# An antibody interface on Mediator subunit 31

How does an antibody grip a surface that mixes greasy and charged groups? This site on Mediator of RNA polymerase II transcription subunit 31, from Apansporoblastina, is mostly helical and sets aromatic rings beside glutamates and an arginine. The rings offer nonpolar surface to cover, while the charged groups need polar partners or access to water.

Target sequence: MSGSRFERELEFVQLLCNPEYLRWLAHEGYFESEEFRSYLRYLEYWRRPEYSRFLSYPQCLAILERLNNGNVNDIMNNESLFSALGEQQYFIWLNKHREDWNKQ

Starting antibody Fv: VH: QVQLQQSGPEVVKPGASVKMSCKASGYIFILYFMHWVRQKPGQGLDWIGYIAPLIDKTDYDEKFKGKATLTSDTSTSTAYMELSSLRSEDTAVYYCARAVGGFRSKYILAYWGQGTLVTVSS VL: DIVMTQSPDSLAVSLGERVTMNCKSSQSLYSSKRGKNLLAWYQQKPGQSPKLLIYWASTRESGVPDRFSGSGSGTDFTLTISSVQAEDVAVYYCQQSLKGPTFGGGTKLEIK

Computed backbone of the complex, before any changes:
């Protein structure tokens, strides 16, 4: 696997934590594509320790599981889930910056 | 702001190959289909094919199969087209064009590069 | 392949006039899955790249002036410019987006 492919998939699997991107994927028919659903199942390899260690947003694995094993429409219509993802994403970002600041 | 910057003009002899580039900026490259379109001098538009970088999928109009090869490099947000076995009738401007969105709008071409002129002469 | 036929080949009008141009497809462009007619219109000004104006037969792309409108369904489609401006001098192409794209031959708009 080329470094380009590794970097592309690292970027994309973590975008699954971003509720704006999830809504956009739904609007653009990604979840209706069998090719895309197969791609999501392929991305489950990021759950292996040798790959998950590179994730800045490991919550993406929980979202990936819900997308692969749940009803996508239920996920997309769940406003409480999207609010929680938005808050959790901000909180993770804040903690990352606080941690870096403390190491100065 | 979406921008597609294409490589400069090429002058080549019959039988040669040429590889041109389309560097994208202002959006997340892997999320959108990238198309290529030919316009011969004084003529209309011919669709060549697309690449979907996210799933590494290509598709071609039948008349360009074996003629055009589409690739991309996501680390540089660049799409490429190689044209082989060039003839004088392949003299044209070649555009890259990004789709409006994803699968639901993959064939709607919202943003166009400035075009690459390829001139095939002996 | 879906053949797209445009008419007229060219037309010349005065500033401020209403312009209508036509596009016919060899088969219906209606998608029951999308609930839309999968037809797009492009403008190509002299020496420039094409620019998307209308998609799904009647949806105006962001930043496109109100004077441009699309209509039609099935196999017959129309682009209308309600009050032609000097900057509208261009060739206009229709394009089916149902499958591998094909374009019409274009309609050239000129100002008298």
């Amino acid at each position: 696997m080329s470094g380009s492919r590794f970097e592309r998939e690292l970027e994309f699997v973590q975008l699954l934590c971003n509720p704006e991107y999830l809504r956009w994927l739904a609007h653009e028919g990604y979840f209706e594509s069998e090719e895309f659903r197969s791609y999501l199942r392929y991305l489950e390899y990021w759950r292996r320790p040798e790959y998950s260690r590179f994730l800045s947003y490991p919550q993406c694995l929980a979202i990936l599981e819900r997308l692969n094993n749940g009803n996508v429409n239920d996920i997309m219509n769940n406003e409480s889930l999207f609010s929680a993802l938005g808050e959790q994403q901000y909180f993770i970002w804040l903690n990352k910056h606080r941690e870096d600041w403390n190491k100065q | 702001q979406v921008q597609l910057q294409q490589s400069g003009p090429e002058v080549v002899k019959p039988g040669a190959s040429v590889k041109m580039s389309c560097k994208a900026s202002g959006y997340i490259f892997i999320l959108y289909f990238m198309h290529w379109v030919r316009q011969k001098p004084g003529q209309g538009l011919d669709w060549i094919g697309y690449i979907a970088p996210l799933i590494d999928k290509t598709d071609y109009d039948e008349k360009f199969k074996g003629k055009a090869t589409l690739t991309s490099d996501t680390s540089t947000s660049t799409a490429y087209m190689e044209l082989s076995s060039l003839r004088s009738e392949d003299t044209a401007v070649y555009y890259c064009a990004r789709a409006v969105g994803g699968f639901r709008s993959k064939y709607i071409l919202a943003y166009w590069g400035q075009g690459t002129l390829v001139t095939v002469s002996s | 392949d879906i053949v797209m036929t445009q008419s007229p080949d060219s037309l010349a009008v005065s500033l401020g006039e209403r312009v209508t141009m036509n596009c016919k497809s060899s088969q219906s462009l209606y998608s029951s899955k999308r609930g839309k007619n999968l037809l797009a219109w492009y403008q190509q000004k002299p020496g420039q790249s094409p620019k998307l104006l209308i998609y799904w037969a009647s949806t105006r792309e962001s930043g496109v002036p109100d004077r441009f409108s699309g209509s039609g369904s099935g196999t017959d489609f129309t682009l209308t410019i309600s009050s032609v401006q000097a900057e509208d001098v261009a060739v206009y192409y229709c394009q089916q987006s149902l499958k591998g794209p094909t374009f019409g031959g274009g309609t050239k708009l000129e100002i008298k």

All structures and binding changes here are computed predictions, with no laboratory measurement behind them. The prefixes H: and L: mark the antibody's heavy and light chains, each numbered sequentially, and target residues have no prefix. Each trial makes one change to the incumbent, the best design so far, and is judged against it.

## CDR-H2 and CDR-H1 along the helices

What does valine in place of H:Pro53 do in CDR-H2? Predicted affinity is higher, and this design becomes the incumbent. The proline's backbone makes a hydrogen bond to Arg8, whereas valine only grazes that residue. Elsewhere, H:Leu31 gains a contact with Leu15. Since valine itself touches so little, the benefit may be indirect: removing proline's ring could let the neighboring loops settle differently.

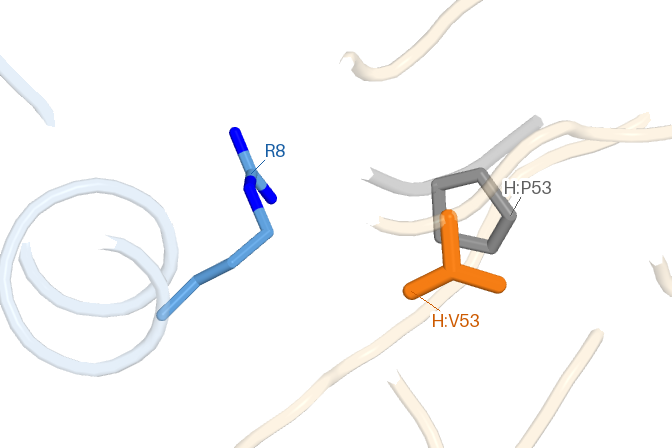
Valine in place of H:Pro53 near Arg8, with the old side chain gray, the new one orange and target residues blue. Each close-up shows one of several predicted models, with close polar atoms joined by dashes; the description keeps to bonds found in a majority of the models.

How does methionine in place of H:Ile55 fare in the same loop? It raises predicted affinity and is carried forward. In the incumbent, isoleucine rests against Tyr39 alone, while methionine reaches Glu35, Phe36 and Tyr39. A long, flexible side chain can mold itself to aromatic rings, which plausibly outweighs the accompanying loss of H:Lys57's packing and salt bridge with Glu35.

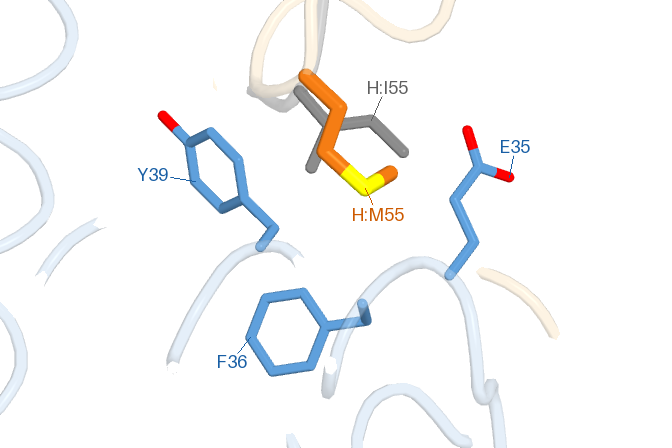
Methionine in place of H:Ile55 beside Glu35, Phe36 and Tyr39, with the old binder laid onto the new pose.

What comes of methionine in place of H:Ile30, in CDR-H1? Predicted affinity is higher, so the incumbent now carries H:Val53, H:Met55 and H:Met30. Isoleucine lies against Arg8, Glu11 and Phe12. Methionine keeps these partners and adds Leu15, so its extra reach probably covers more of the nonpolar face of this helix.

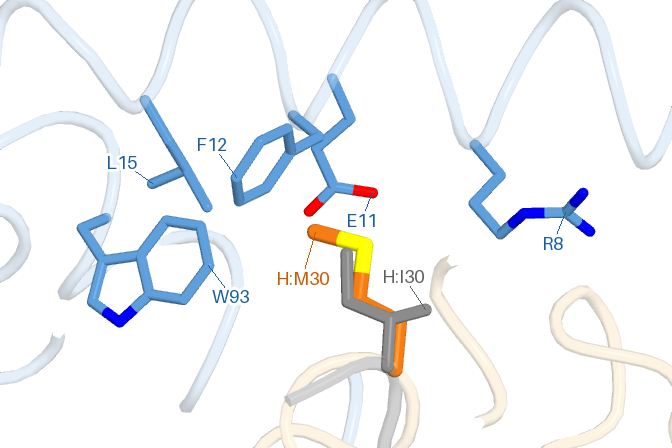
Methionine in place of H:Ile30, with Arg8, Glu11, Phe12, Leu15 and Trp93.

## CDR-H3 and the aromatic patch

What happens with isoleucine in place of H:Gly101, in CDR-H3? Predicted affinity is far lower, and glycine stays. The glycine only brushes Glu28, and the variant yields no reliable bound structure from which to read contacts. The loop may need glycine's small size or backbone freedom, but that is an inference.

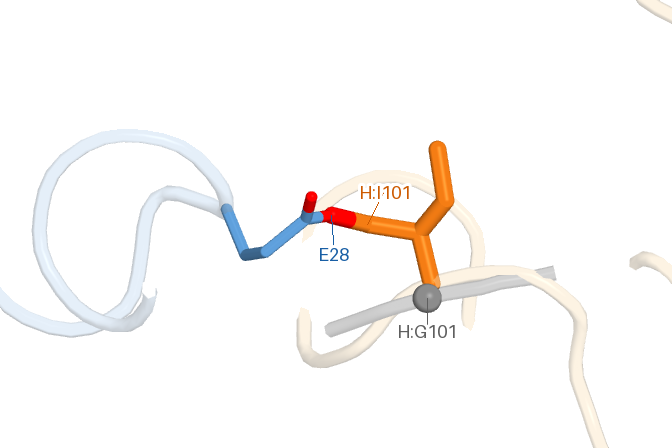
Isoleucine in place of H:Gly101, shown with Glu28.

How does valine in place of H:Leu31 compare, back in CDR-H1? The design has lower predicted affinity and is set aside. Both residues sit against Phe12, Tyr21 and Trp24, and both make a backbone hydrogen bond to Tyr30, so the contacts alone do not explain the loss. Valine is a carbon shorter and may fill the space among the rings less snugly.

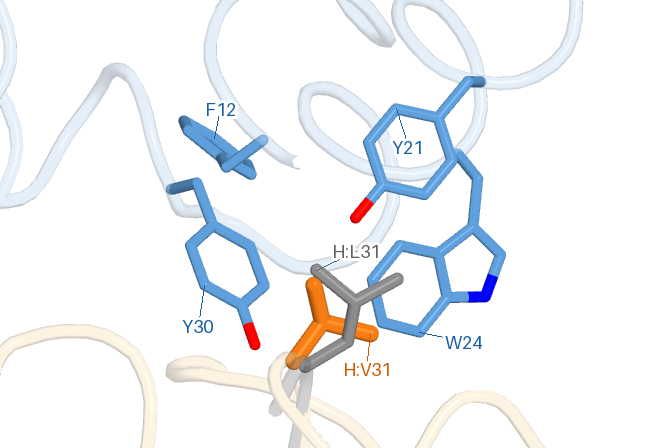
Valine in place of H:Leu31 among Phe12, Tyr21, Trp24 and Tyr30.

What is the effect of serine in place of H:Gly102, in CDR-H3? Predicted affinity is lower, and the incumbent stands. Serine preserves glycine's backbone hydrogen bond to Glu28, adds packing against Glu28 and Tyr30, and forms a hydrogen bond to Tyr30. More contacts need not mean a better fit: a side chain here may crowd the interface or disfavor a backbone shape that glycine adopts easily.

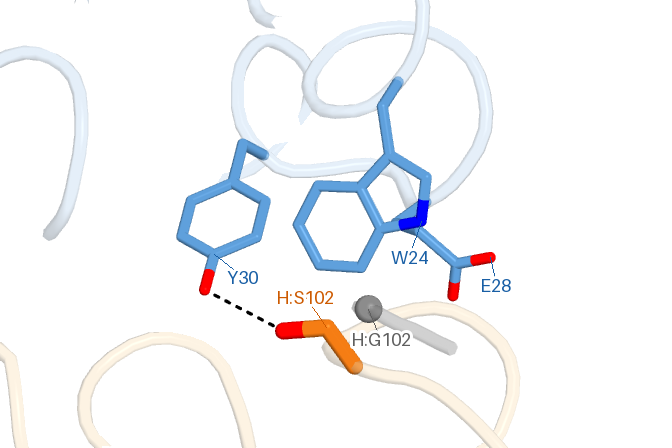
Serine in place of H:Gly102, with Trp24, Glu28 and Tyr30.

What about proline in place of H:Ser105, further along that loop? This change leaves predicted affinity far lower and is dropped. In these models, serine and proline both make only marginal contact with Glu28, so the interface offers no clear explanation. Proline restricts the backbone and lacks an amide hydrogen, either of which could disturb the loop.

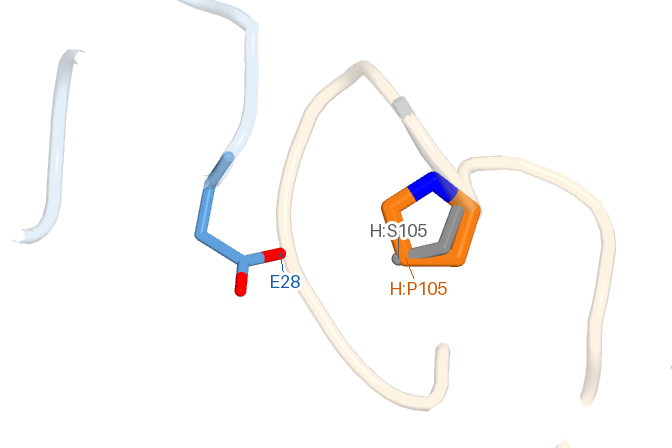
Proline in place of H:Ser105 near Glu28.

How does the design respond to alanine in place of H:Gly102? Predicted affinity is lower, so glycine remains. The backbone hydrogen bond to Glu28 survives and the new methyl group meets Tyr30, but neighboring H:Phe103 loses its contact with Phe36. Since serine and alanine both fall short, the likely difficulty is having a side chain here at all, whether polar or not.

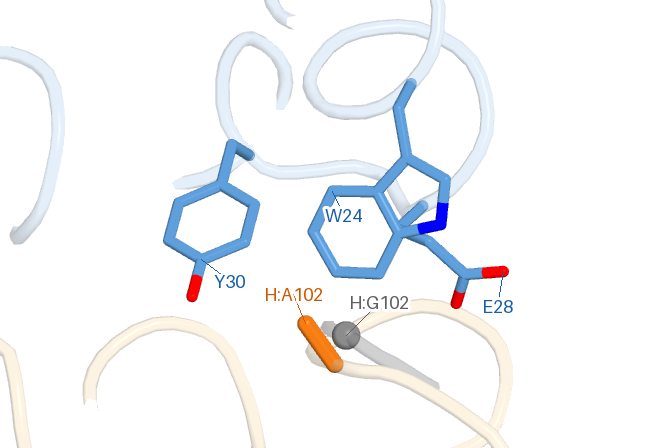
Alanine in place of H:Gly102, with Trp24, Glu28 and Tyr30.

## Around Tyr39 and Glu28

Where does valine in place of H:Met55 leave the design? It has lower predicted affinity, and methionine is retained. Valine still touches Phe36 and Tyr39 but no longer reaches Glu35, and H:Leu54 loses its backbone hydrogen bonds to Arg8 and Tyr39. Isoleucine and valine both branch next to the backbone and both trail methionine, suggesting that this position favors a longer, unbranched side chain.

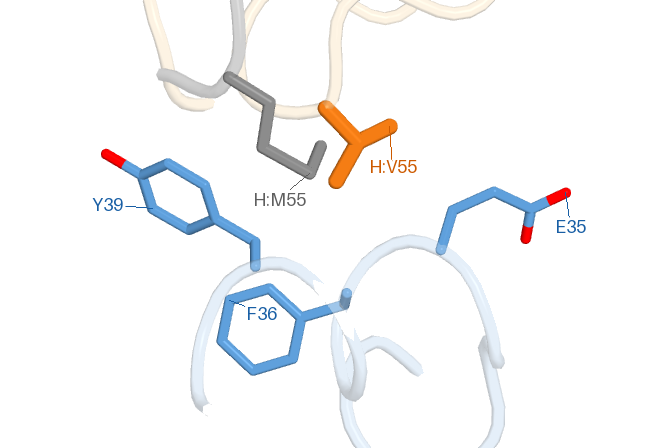
Valine in place of H:Met55 beside Glu35, Phe36 and Tyr39.

What follows from tyrosine in place of H:Gly101? Predicted affinity is far lower, and the change is discarded. Tyrosine presses against Glu28, which glycine hardly meets, while H:Phe103 loses contact with Gly29. Together with the isoleucine trial, this suggests that bulk at this position upsets the seating of CDR-H3.

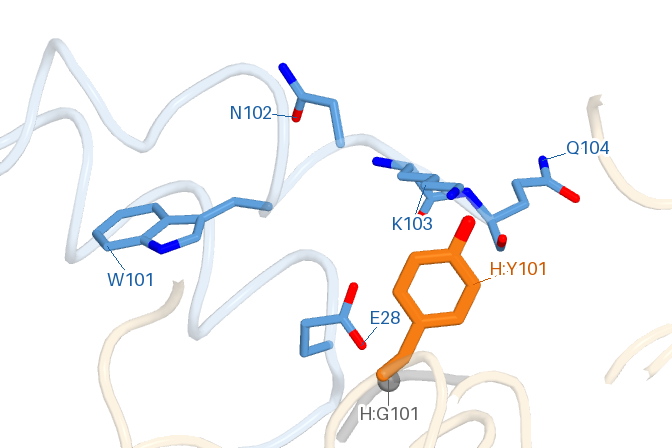
Tyrosine in place of H:Gly101, with Glu28 and the target's Trp101, Asn102, Lys103 and Gln104.

## From the light chain across the heavy-chain loops

What does tyrosine in place of L:Lys33 do in CDR-L1? Predicted affinity is essentially unchanged, so the incumbent keeps its lysine. That lysine has no persistent partner on the target, whereas tyrosine forms a hydrogen bond to Glu32. An exposed hydrogen bond often adds little, because both groups give up bonds to water to make it.

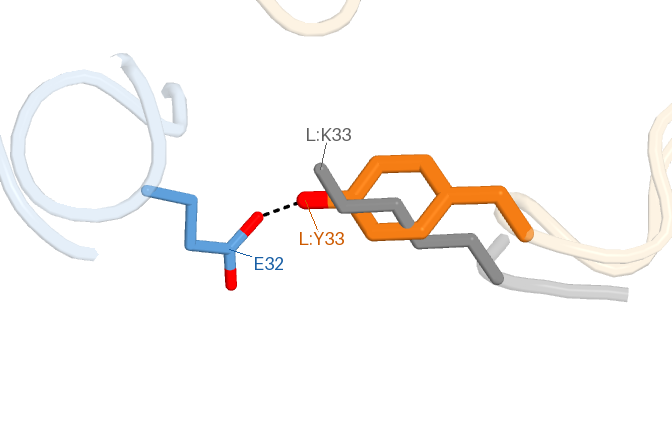
Tyrosine in place of L:Lys33 near Glu32.

How does asparagine in place of H:Arg104 fare in CDR-H3? Predicted affinity is about the same, and arginine stays. Both residues hydrogen-bond to the backbone of His27, make a backbone-to-backbone hydrogen bond with Glu28, and lie against Glu28. The starting design's salt bridge from this arginine to Glu32 is already absent in the incumbent, and the remaining contacts do not appear to need a positive charge.

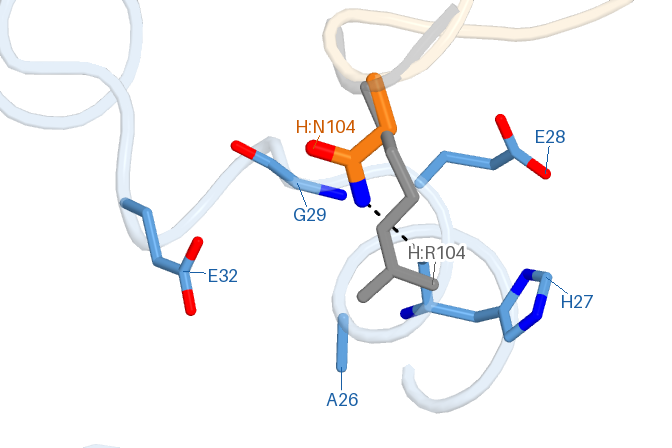
Asparagine in place of H:Arg104, with Ala26, His27, Glu28, Gly29 and Glu32.

What is the result of histidine in place of H:Tyr32, in CDR-H1? The two designs are similar in predicted affinity, and the incumbent stands. Each ring rests against Trp24, so the smaller, more polar histidine seems an adequate substitute for this contact.

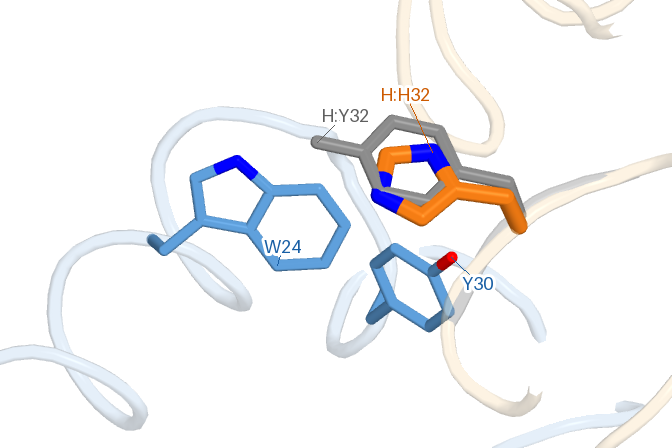
Histidine in place of H:Tyr32, with Trp24 and Tyr30.

What happens with leucine in place of H:Gly26, at the start of CDR-H1? Predicted affinity hardly moves, and the change is not kept. Neither residue makes lasting contact with the target, so the added nonpolar surface apparently has nothing to cover.

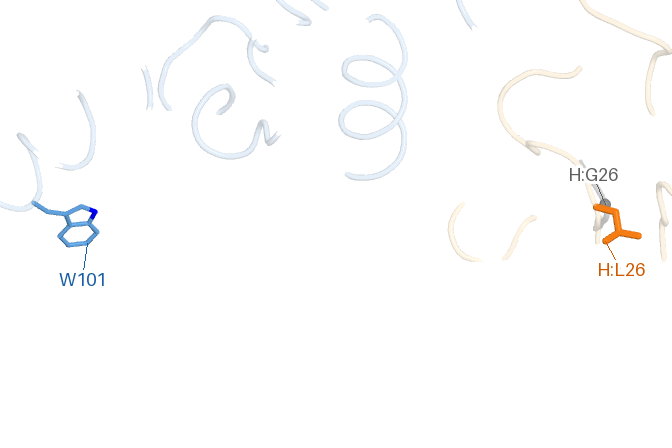
Leucine in place of H:Gly26, shown with the target's Trp101.

What comes of serine in place of H:Phe103, in CDR-H3? Predicted affinity is far lower, so phenylalanine remains. Its ring spans Gly29, Tyr30, Ser33 and Phe36, of which serine touches only Tyr30. The backbone-to-backbone hydrogen bond with Glu28 persists, and new backbone hydrogen bonds join H:Val53 to Arg8 and H:Thr74 to Ser4. These seem unable to make up for the lost aromatic packing.

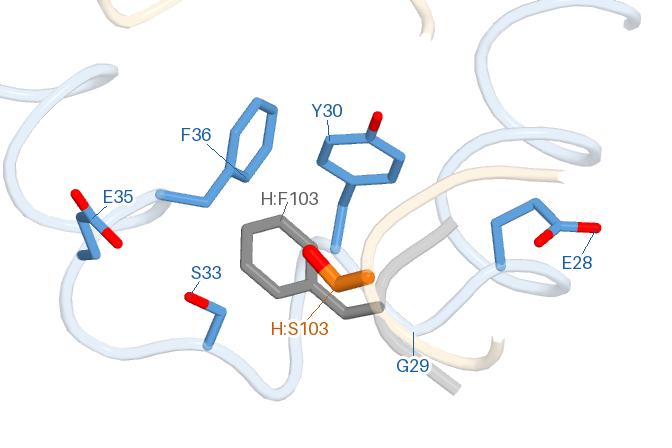
Serine in place of H:Phe103, with Glu28, Gly29, Tyr30, Ser33, Glu35 and Phe36.

How does valine in place of H:Ile28 compare, in CDR-H1? Predicted affinity stays about level, and isoleucine is retained. Both side chains sit against Tyr21, suggesting that isoleucine's extra carbon contributes little there.

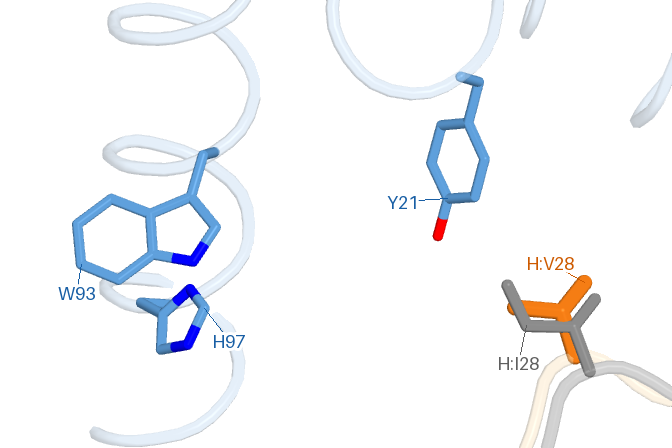
Valine in place of H:Ile28, with Tyr21, Trp93 and His97.

## What this target wants from a binder

The best design overall carries H:Met30, H:Val53 and H:Met55. Its predicted affinity is far higher than that of the starting design, and its interface is modelled with moderate confidence.

Final antibody Fv: VH: QVQLQQSGPEVVKPGASVKMSCKASGYIFMLYFMHWVRQKPGQGLDWIGYIAVLMDKTDYDEKFKGKATLTSDTSTSTAYMELSSLRSEDTAVYYCARAVGGFRSKYILAYWGQGTLVTVSS VL: DIVMTQSPDSLAVSLGERVTMNCKSSQSLYSSKRGKNLLAWYQQKPGQSPKLLIYWASTRESGVPDRFSGSGSGTDFTLTISSVQAEDVAVYYCQQSLKGPTFGGGTKLEIK

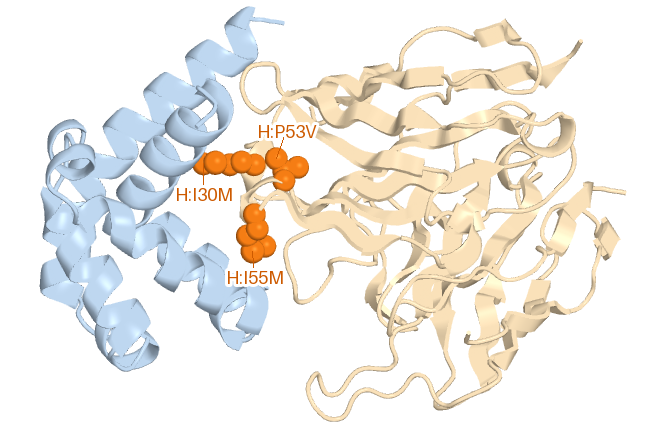
The whole final complex, with the target pale blue, the binder pale orange and the side chains that differ from the start as orange spheres.

The predictions favor a heavy-chain interface built on nonpolar side chains that reach the target's aromatic rings. They prefer methionine at H:30, beside Phe12 and Leu15, and at H:55, against Glu35, Phe36 and Tyr39. They also favor leucine at H:31, among Phe12, Tyr21 and Trp24, and valine over proline at H:53. H:Leu54, which covers Phe12, Phe36 and Tyr39, looks central but is not varied in these trials.

In CDR-H3, the predictions favor the ring of H:Phe103 against Tyr30 and Phe36, with glycines at H:101 and H:102 and a backbone that hydrogen-bonds to Glu28. The substitutions tried at H:26, H:28, H:32, H:104 and L:33 make little predicted difference. The changes to avoid, on this computed evidence, are shortening the side chains at H:31, H:55 or H:103, adding bulk at either CDR-H3 glycine, and putting proline at H:105.